Researcher: Which surface of the target does the binder cover?

Modeller: The target is a bacterial NIPSNAP domain-containing protein. The binder lies across a strand and a neighbouring helical patch rich in aromatic and other nonpolar side chains. The structures are predictions, and every effect on binding is a model's judgement of the interface, not a measurement.

Researcher: The target sequence is MDWGLHERKEGAMIVELRTYRLKAGCCEAFLEAFRAKSMPAHAEIGMKIAGPWVSLEEPDTFFFMRGFPDMESREPMKAKFYEGELWKRELEAQLMPMIVSYEVVLVEMREDGVKWT

Our starting minibinder, with 93 residues, is SGGNASPEEQEAAKALIREIMEEVIADQKAAGNEGSFVPDAEKYLTPEWMAVFGLLSEEQIFAVFAEVAKDYPVEDRFRIYALMNVAIIKLEQ

Predicted structure:
């Protein structure tokens, strides 16, 4: 792997490891909208999703991965979703009131190391 | 929580949200945490600032936070909404 003039490894991608902690009792409703609307819209833009996975230890807490082909595409692809009509007209008002906190960890991983949806 | 805040009170709330975000962004830079910084809402939602939000109904609180969020990059929008939700919870106490 070259770094000074870094080249991505073949088959490598950039992944956000995301944790969402929701208001009490909101997990089922959030994930219903997430699966039905958020995930297909991500796929249409070309962002890959793995998960969601509900925490076994913390109530109303879930995790997912959001994958990008490279660092340069990450912000433009996110912008397509969050500045798109689905988010602005529907999902922002529906989903944001449920989120108490979140965390994002950015990693590089091989595309074939995860089952993407 | 409040009732029917005037346009002036709503503008004051929006100005306060922007001021809070200036502190959040400055703290993020000072901490060196890019992309994973999540503000400690207790630090930023002082009693003085909560009094401003207390003049607004919950619907008005959502509206002013959502309006301010439009002016920020995606990661800051999530921070703004997290602060909003904690503020609403505190006002319900």
């Amino acid at each position: 792997m070259d770094w000074g003039l870094h080249e991505r490894k073949e088959g490598a991608m950039i992944v956000e490891l995301r944790t969402y902690r929701l208001k009490a009792g909101c997990c089922e409703a959030f994930l219903e909208a997430f699966r039905a609307k958020s995930m297909p819209a991500h796929a249409e833009i070309g962002m890959k999703i793995a998960g969601p996975w509900v925490s076994l230890e913390e109530p109303d807490t879930f995790f997912f991965m959001r994958g990008f082909p490279d660092m340069e595409s990450r912000e433009p692809m996110k912008a397509k979703f969050y500045e798109g009509e689905l988010w602005k007209r529907e999902l922002e008002a529906q989903l944001m009131p449920m989120i108490v906190s979140y965390e994002v960890v950015l990693v590089e991983m091989r595309e074939d190391g995860v089952k993407w949806t | 929580s409040g009732g029917n805040a005037s346009p002036e009170e709503q503008e004051a709330a929006k100005a306060l949200i922007r001021e809070i975000m200036e502190e959040v962004i400055a703290d993020q830079k000072a901490a060196g945490n890019e992309g994973s910084f999540v503000p400690d809402a207790e630090k930023y939602l002082t009693p003085e600032w909560m009094a401003v939000f207390g003049l607004l109904s919950e619907e008005q609180i959502f509206a002013v936070f959502a309006e301010v969020a439009k002016d920020y990059p995606v990661e800051d929008r999530f921070r703004i909404y997290a602060l909003m939700n904690v503020a609403i919870i505190k006002l319900e106490q």

The first trial swaps the binder's helix 4 arginine, R79M. The arginine only grazes target Y102.

Modeller: Predicted affinity rises sharply, so this becomes the template, the best design so far. M79 also just grazes Y102, but binder S36 now meets target E103 and hydrogen-bonds to the V104 backbone, while binder F37 rests against Y102. The benefit seems indirect: removing the charge may let that loop settle along the strand.

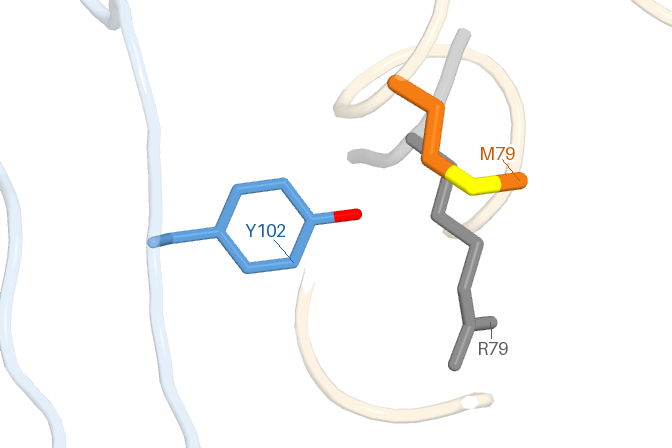
R79M near Y102, with the old side chain gray, the new one orange and target residues blue. The close-ups each come from a single predicted structure, whose polar contacts are dashed; the description keeps to bonds found in a majority of the models.

Researcher: What about P39F? This loop proline sits against target S101.

Modeller: Computed binding goes down steeply, and the model cannot place the binder reliably. The loop may need proline's rigidity or lack room for a phenyl ring.

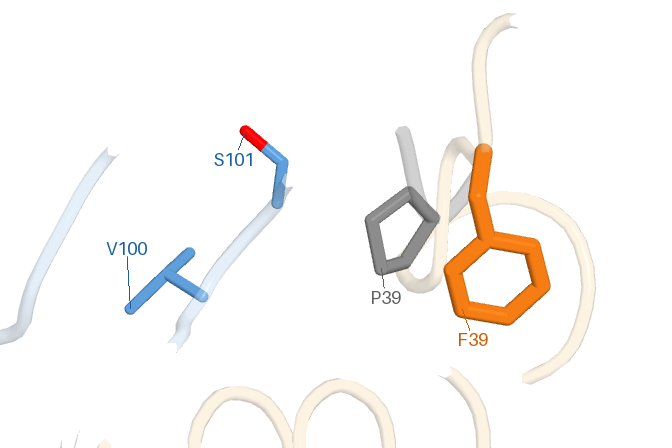
P39F laid onto the earlier pose, with target V100 and S101.

Researcher: In helix 3, F62 leans on target P97. How does F62Q fare?

Modeller: It is a better predicted binder, and joins R79M in the template. Q62 makes no lasting target contact, while binder R77 gains one with target E92. Losing the ring may let helix 4 seat more closely.

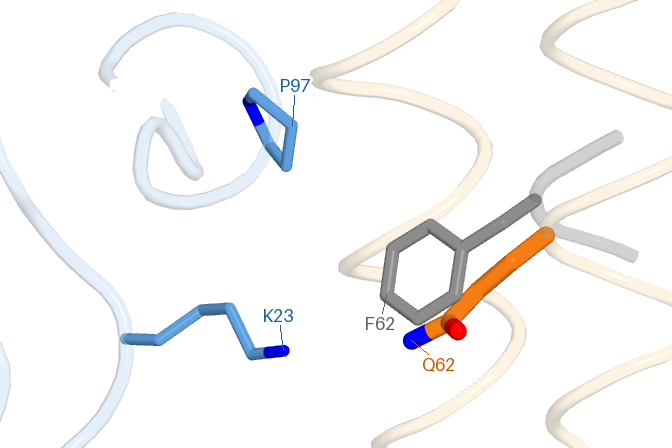
F62Q with target K23 and P97.

Researcher: F78 in helix 4 nestles among target Y82, W87, M96, I99 and Y102. What does F78R do?

Modeller: Predicted affinity falls drastically, and no dependable binding arrangement emerges. A charged group is probably a poor substitute for an aromatic ring in this greasy pocket.

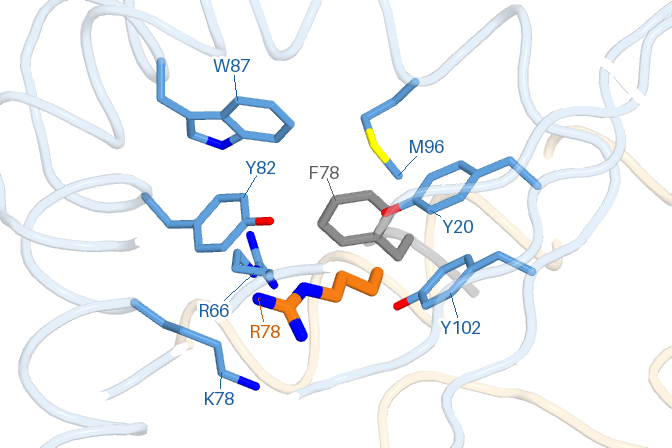
F78R with target Y20, R66, K78, Y82, W87, M96 and Y102.

Researcher: And E34D, at a loop glutamate with no regular target contact?

Modeller: Predicted affinity is much lower. D34 brushes target R74 and L106, but binder S36 loses its hold on E103 and V104, and F37 loses a backbone hydrogen bond with Y102. The shorter side chain may favor a different loop shape.

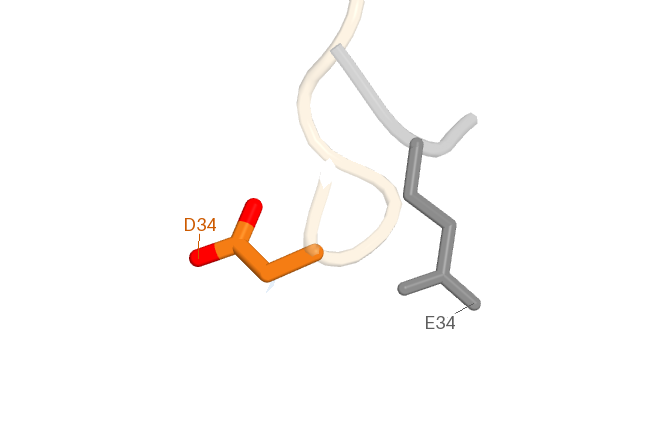
E34D, with the old binder laid onto the new pose and no target residue close enough to draw.

Researcher: Its neighbour N33 also stays off the target. What happens with N33S?

Modeller: Computed binding goes down a long way. S33 stays clear too, but the binder shifts and loses those same S36 and F37 interactions. Binder P39 now meets target Y102, and binder E75 forms a salt bridge with target R18 while nearing the like-charged E16. N33 may help shape the loop.

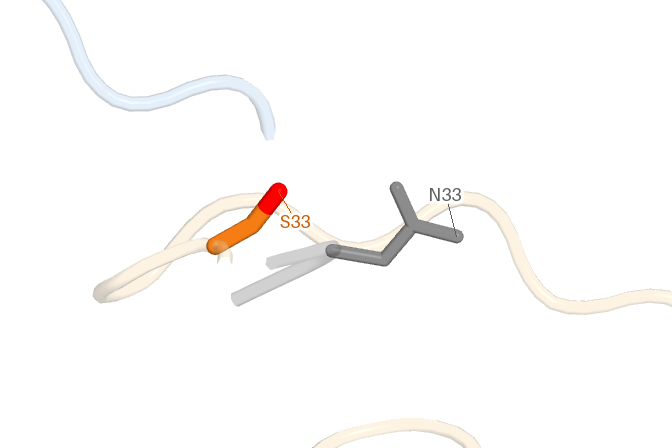
N33S, with the old binder laid onto the new pose and no target residue within drawing range.

Researcher: F37 lies against target Y102 and pairs with it backbone to backbone. What about F37V?

Modeller: That is a far poorer predicted binder. V37 only skims target V104, binder S36 leaves E103, and binder V38 and P39 leave S101. Valine can make the same backbone bond in principle, so the ring probably helps hold the loop in position.

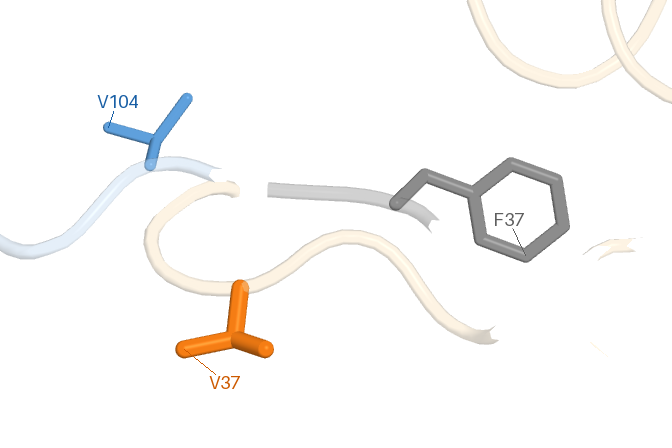
F37V beside target V104, with the old binder laid onto the new pose.

Researcher: Now G35I, where the loop glycine lightly touches target Y102, E103 and V104.

Modeller: Predicted affinity decreases greatly. I35 presses against V104, but binder R77 loses target M96 and binder F78 loses W87. Bulk in the loop may pull helix 4 out of its seat.

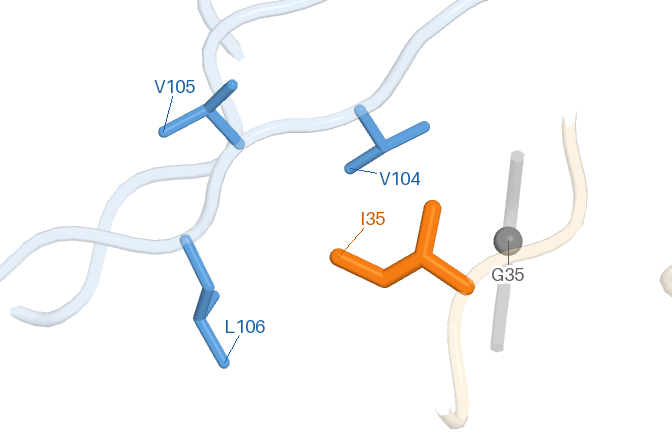
G35I with target V104, V105 and L106.

Researcher: I89, in helix 4, has just a glancing contact with target V100. How does I89Q do?

Modeller: Predicted affinity falls heavily. Q89 has no consistent target contact, and binder E75 gains a salt bridge with target K78. These contacts do not explain such a large drop.

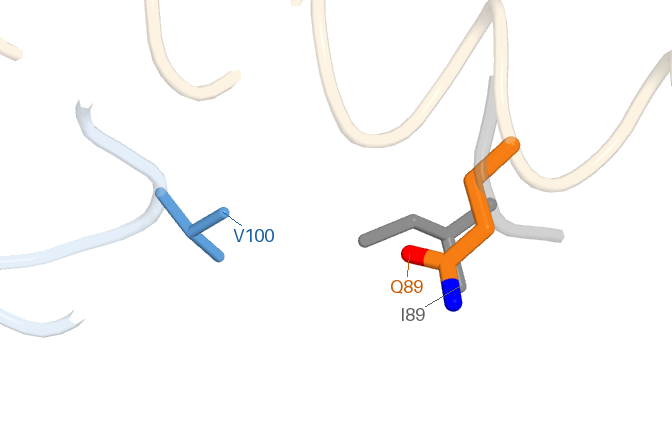
I89Q with target V100.

Researcher: Take F78L, replacing the ring that sits among target Y82, W87, M96, I99 and Y102.

Modeller: Computed binding goes down markedly. Leucine keeps M96 and Y102 but misses the rest, and binder R77 comes away from target E92 and M96. Being nonpolar is apparently not enough without the ring's reach.

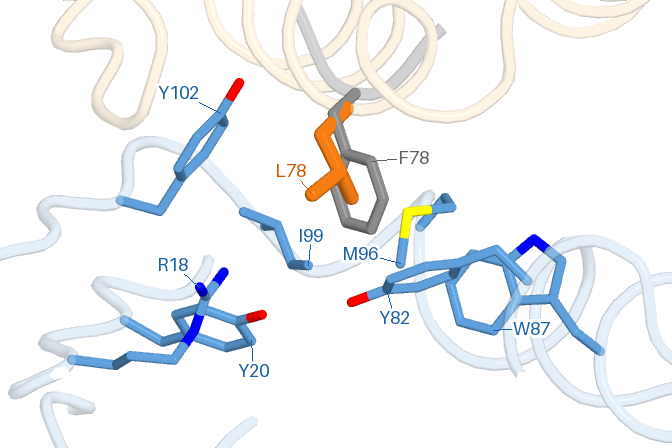
F78L with target R18, Y20, Y82, W87, M96, I99 and Y102.

Researcher: What about A87V, at a helix 4 alanine that doesn't engage the target?

Modeller: Predicted affinity is lower. V87 doesn't engage it either, but binder R77 loses target E92. Valine is bulkier and less suited to helices, so it may disturb helix 4.

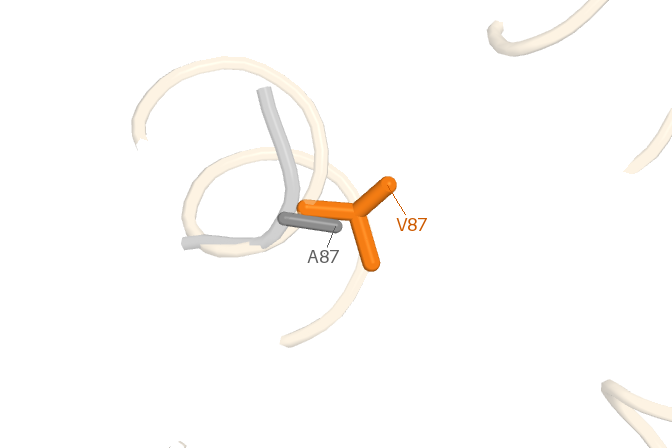
A87V, with no target residue near enough to draw.

Researcher: S36 touches target E103 and hydrogen-bonds to the V104 backbone. What does S36A do?

Modeller: Predicted affinity decreases substantially. A36 still touches E103, but the hydrogen bond is gone, which suggests that serine's hydroxyl helps pin the loop to the strand.

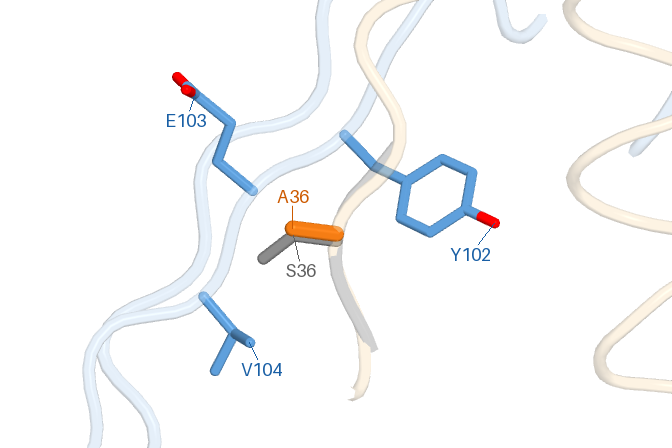
S36A with target Y102, E103 and V104.

Researcher: In the same loop, V38 rests on target S101 and E103. How about V38A?

Modeller: It is a much poorer predicted binder. A38 keeps S101 and trades E103 for Y102, including a backbone hydrogen bond. Binder P39 loses S101, and binder R77 loses E92 and M96. Valine's branched side chain may keep the loop aligned with the strand.

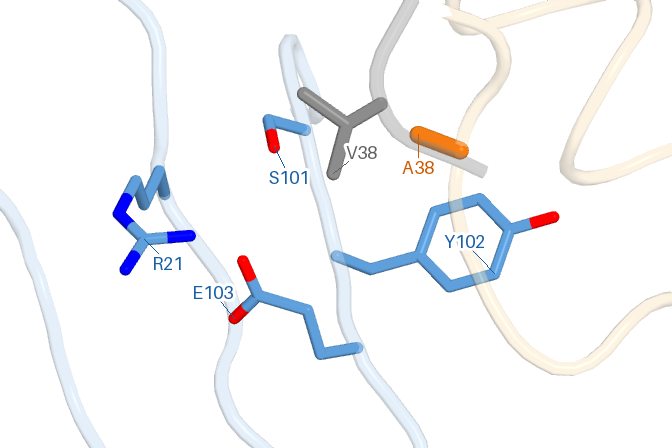
V38A with target R21, S101, Y102 and E103.

Researcher: And F78I, at the phenylalanine filling the target pocket around Y82, W87 and M96?

Modeller: Predicted affinity is far lower. Like leucine, isoleucine reaches only M96 and Y102, and binder R77 loses M96. All the replacements tried here point to a need for a broad aromatic ring.

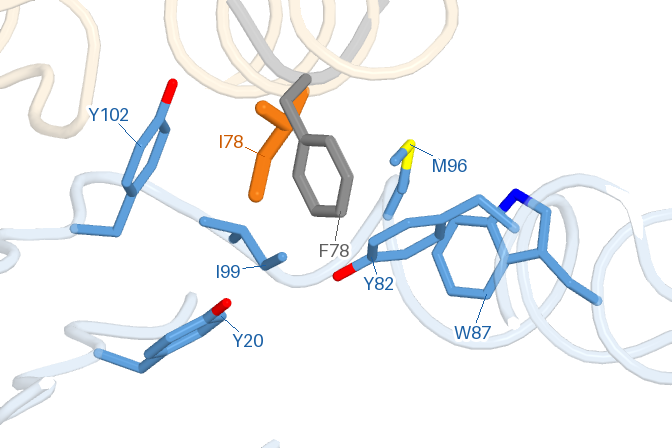
F78I with target Y20, Y82, W87, M96, I99 and Y102.

Researcher: N85 in helix 4 touches target K23 and V100 and hydrogen-bonds to the backbone at P97 and I99. What about N85H?

Modeller: Computed binding goes down sharply. H85 still touches K23 and V100 but makes neither hydrogen bond. Its ring probably cannot match the geometry of asparagine's compact amide.

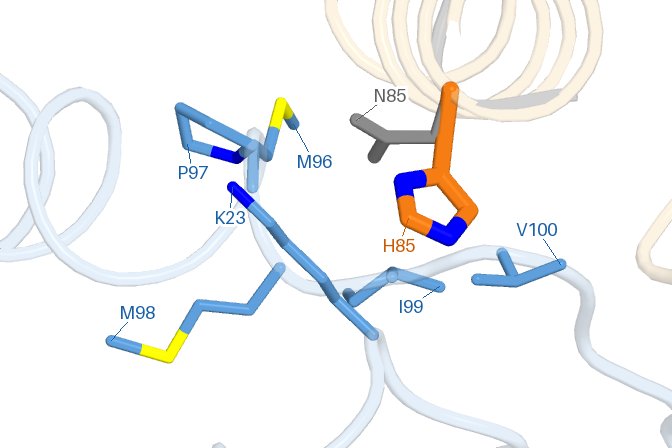
N85H with target K23, M96, P97, M98, I99 and V100.

Researcher: Y81, also in helix 4, covers target M96 and P97. How does Y81R fare?

Modeller: Predicted affinity falls a long way, and the binder's placement becomes uncertain. A flexible, charged side chain probably covers this nonpolar patch less well than a flat ring.

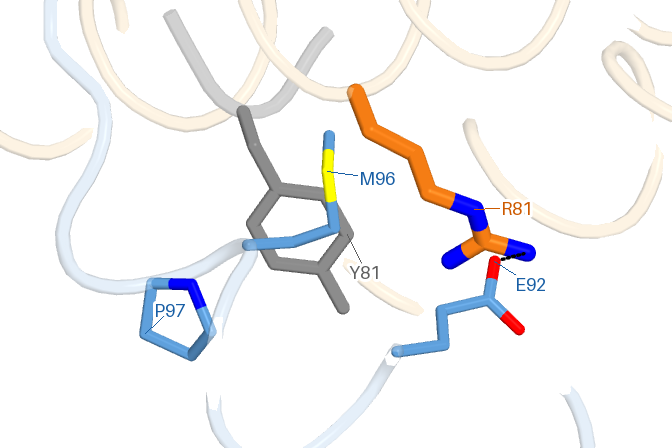
Y81R with target E92, M96 and P97.

Researcher: Which design is best overall?

Modeller: The template carrying R79M and F62Q. Its predicted affinity is far higher than the starting design's, and its interface is modelled with confidence.

Its sequence is SGGNASPEEQEAAKALIREIMEEVIADQKAAGNEGSFVPDAEKYLTPEWMAVFGLLSEEQIQAVFAEVAKDYPVEDRFMIYALMNVAIIKLEQ

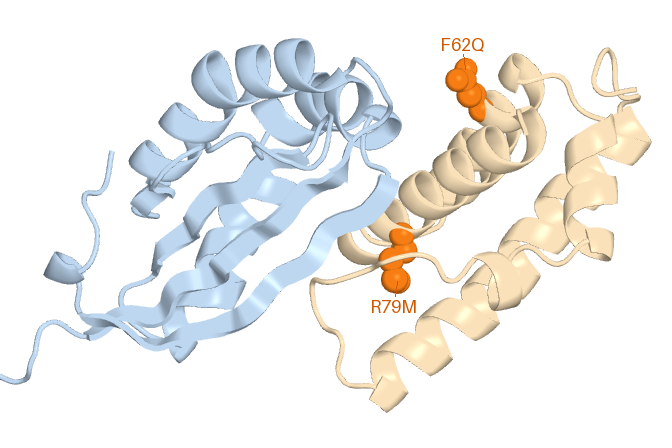
The final complex, with the target pale blue, the binder pale orange and the swapped side chains as orange spheres.

Researcher: So what does this target want from a binder?

Modeller: The predictions favor a helix and a loop gripping together. On binder helix 4, they favor phenylalanine at 78 for the target's nonpolar pocket, tyrosine at 81 over M96 and P97, and asparagine at 85 bonding to the target backbone. Binder V74 also meets Y82 and W87, and binder R77 forms a salt bridge with E92, though neither is swapped in these trials.

Along the target strand from S101 to V104, they favor the binder's S36 hydroxyl, F37 ring, branched V38 and rigid P39, with glycine kept at 35. Beside the interface, methionine is preferred to arginine at binder position 79, and glutamine to phenylalanine at 62.

They argue against arginine at binder positions 78 and 81, smaller aliphatic side chains at 37 and 78, and added bulk at 35 and 39. Binder N33, E34, A87 and I89 also call for caution: they make little or no target contact, yet the swap tried at each lowers predicted affinity.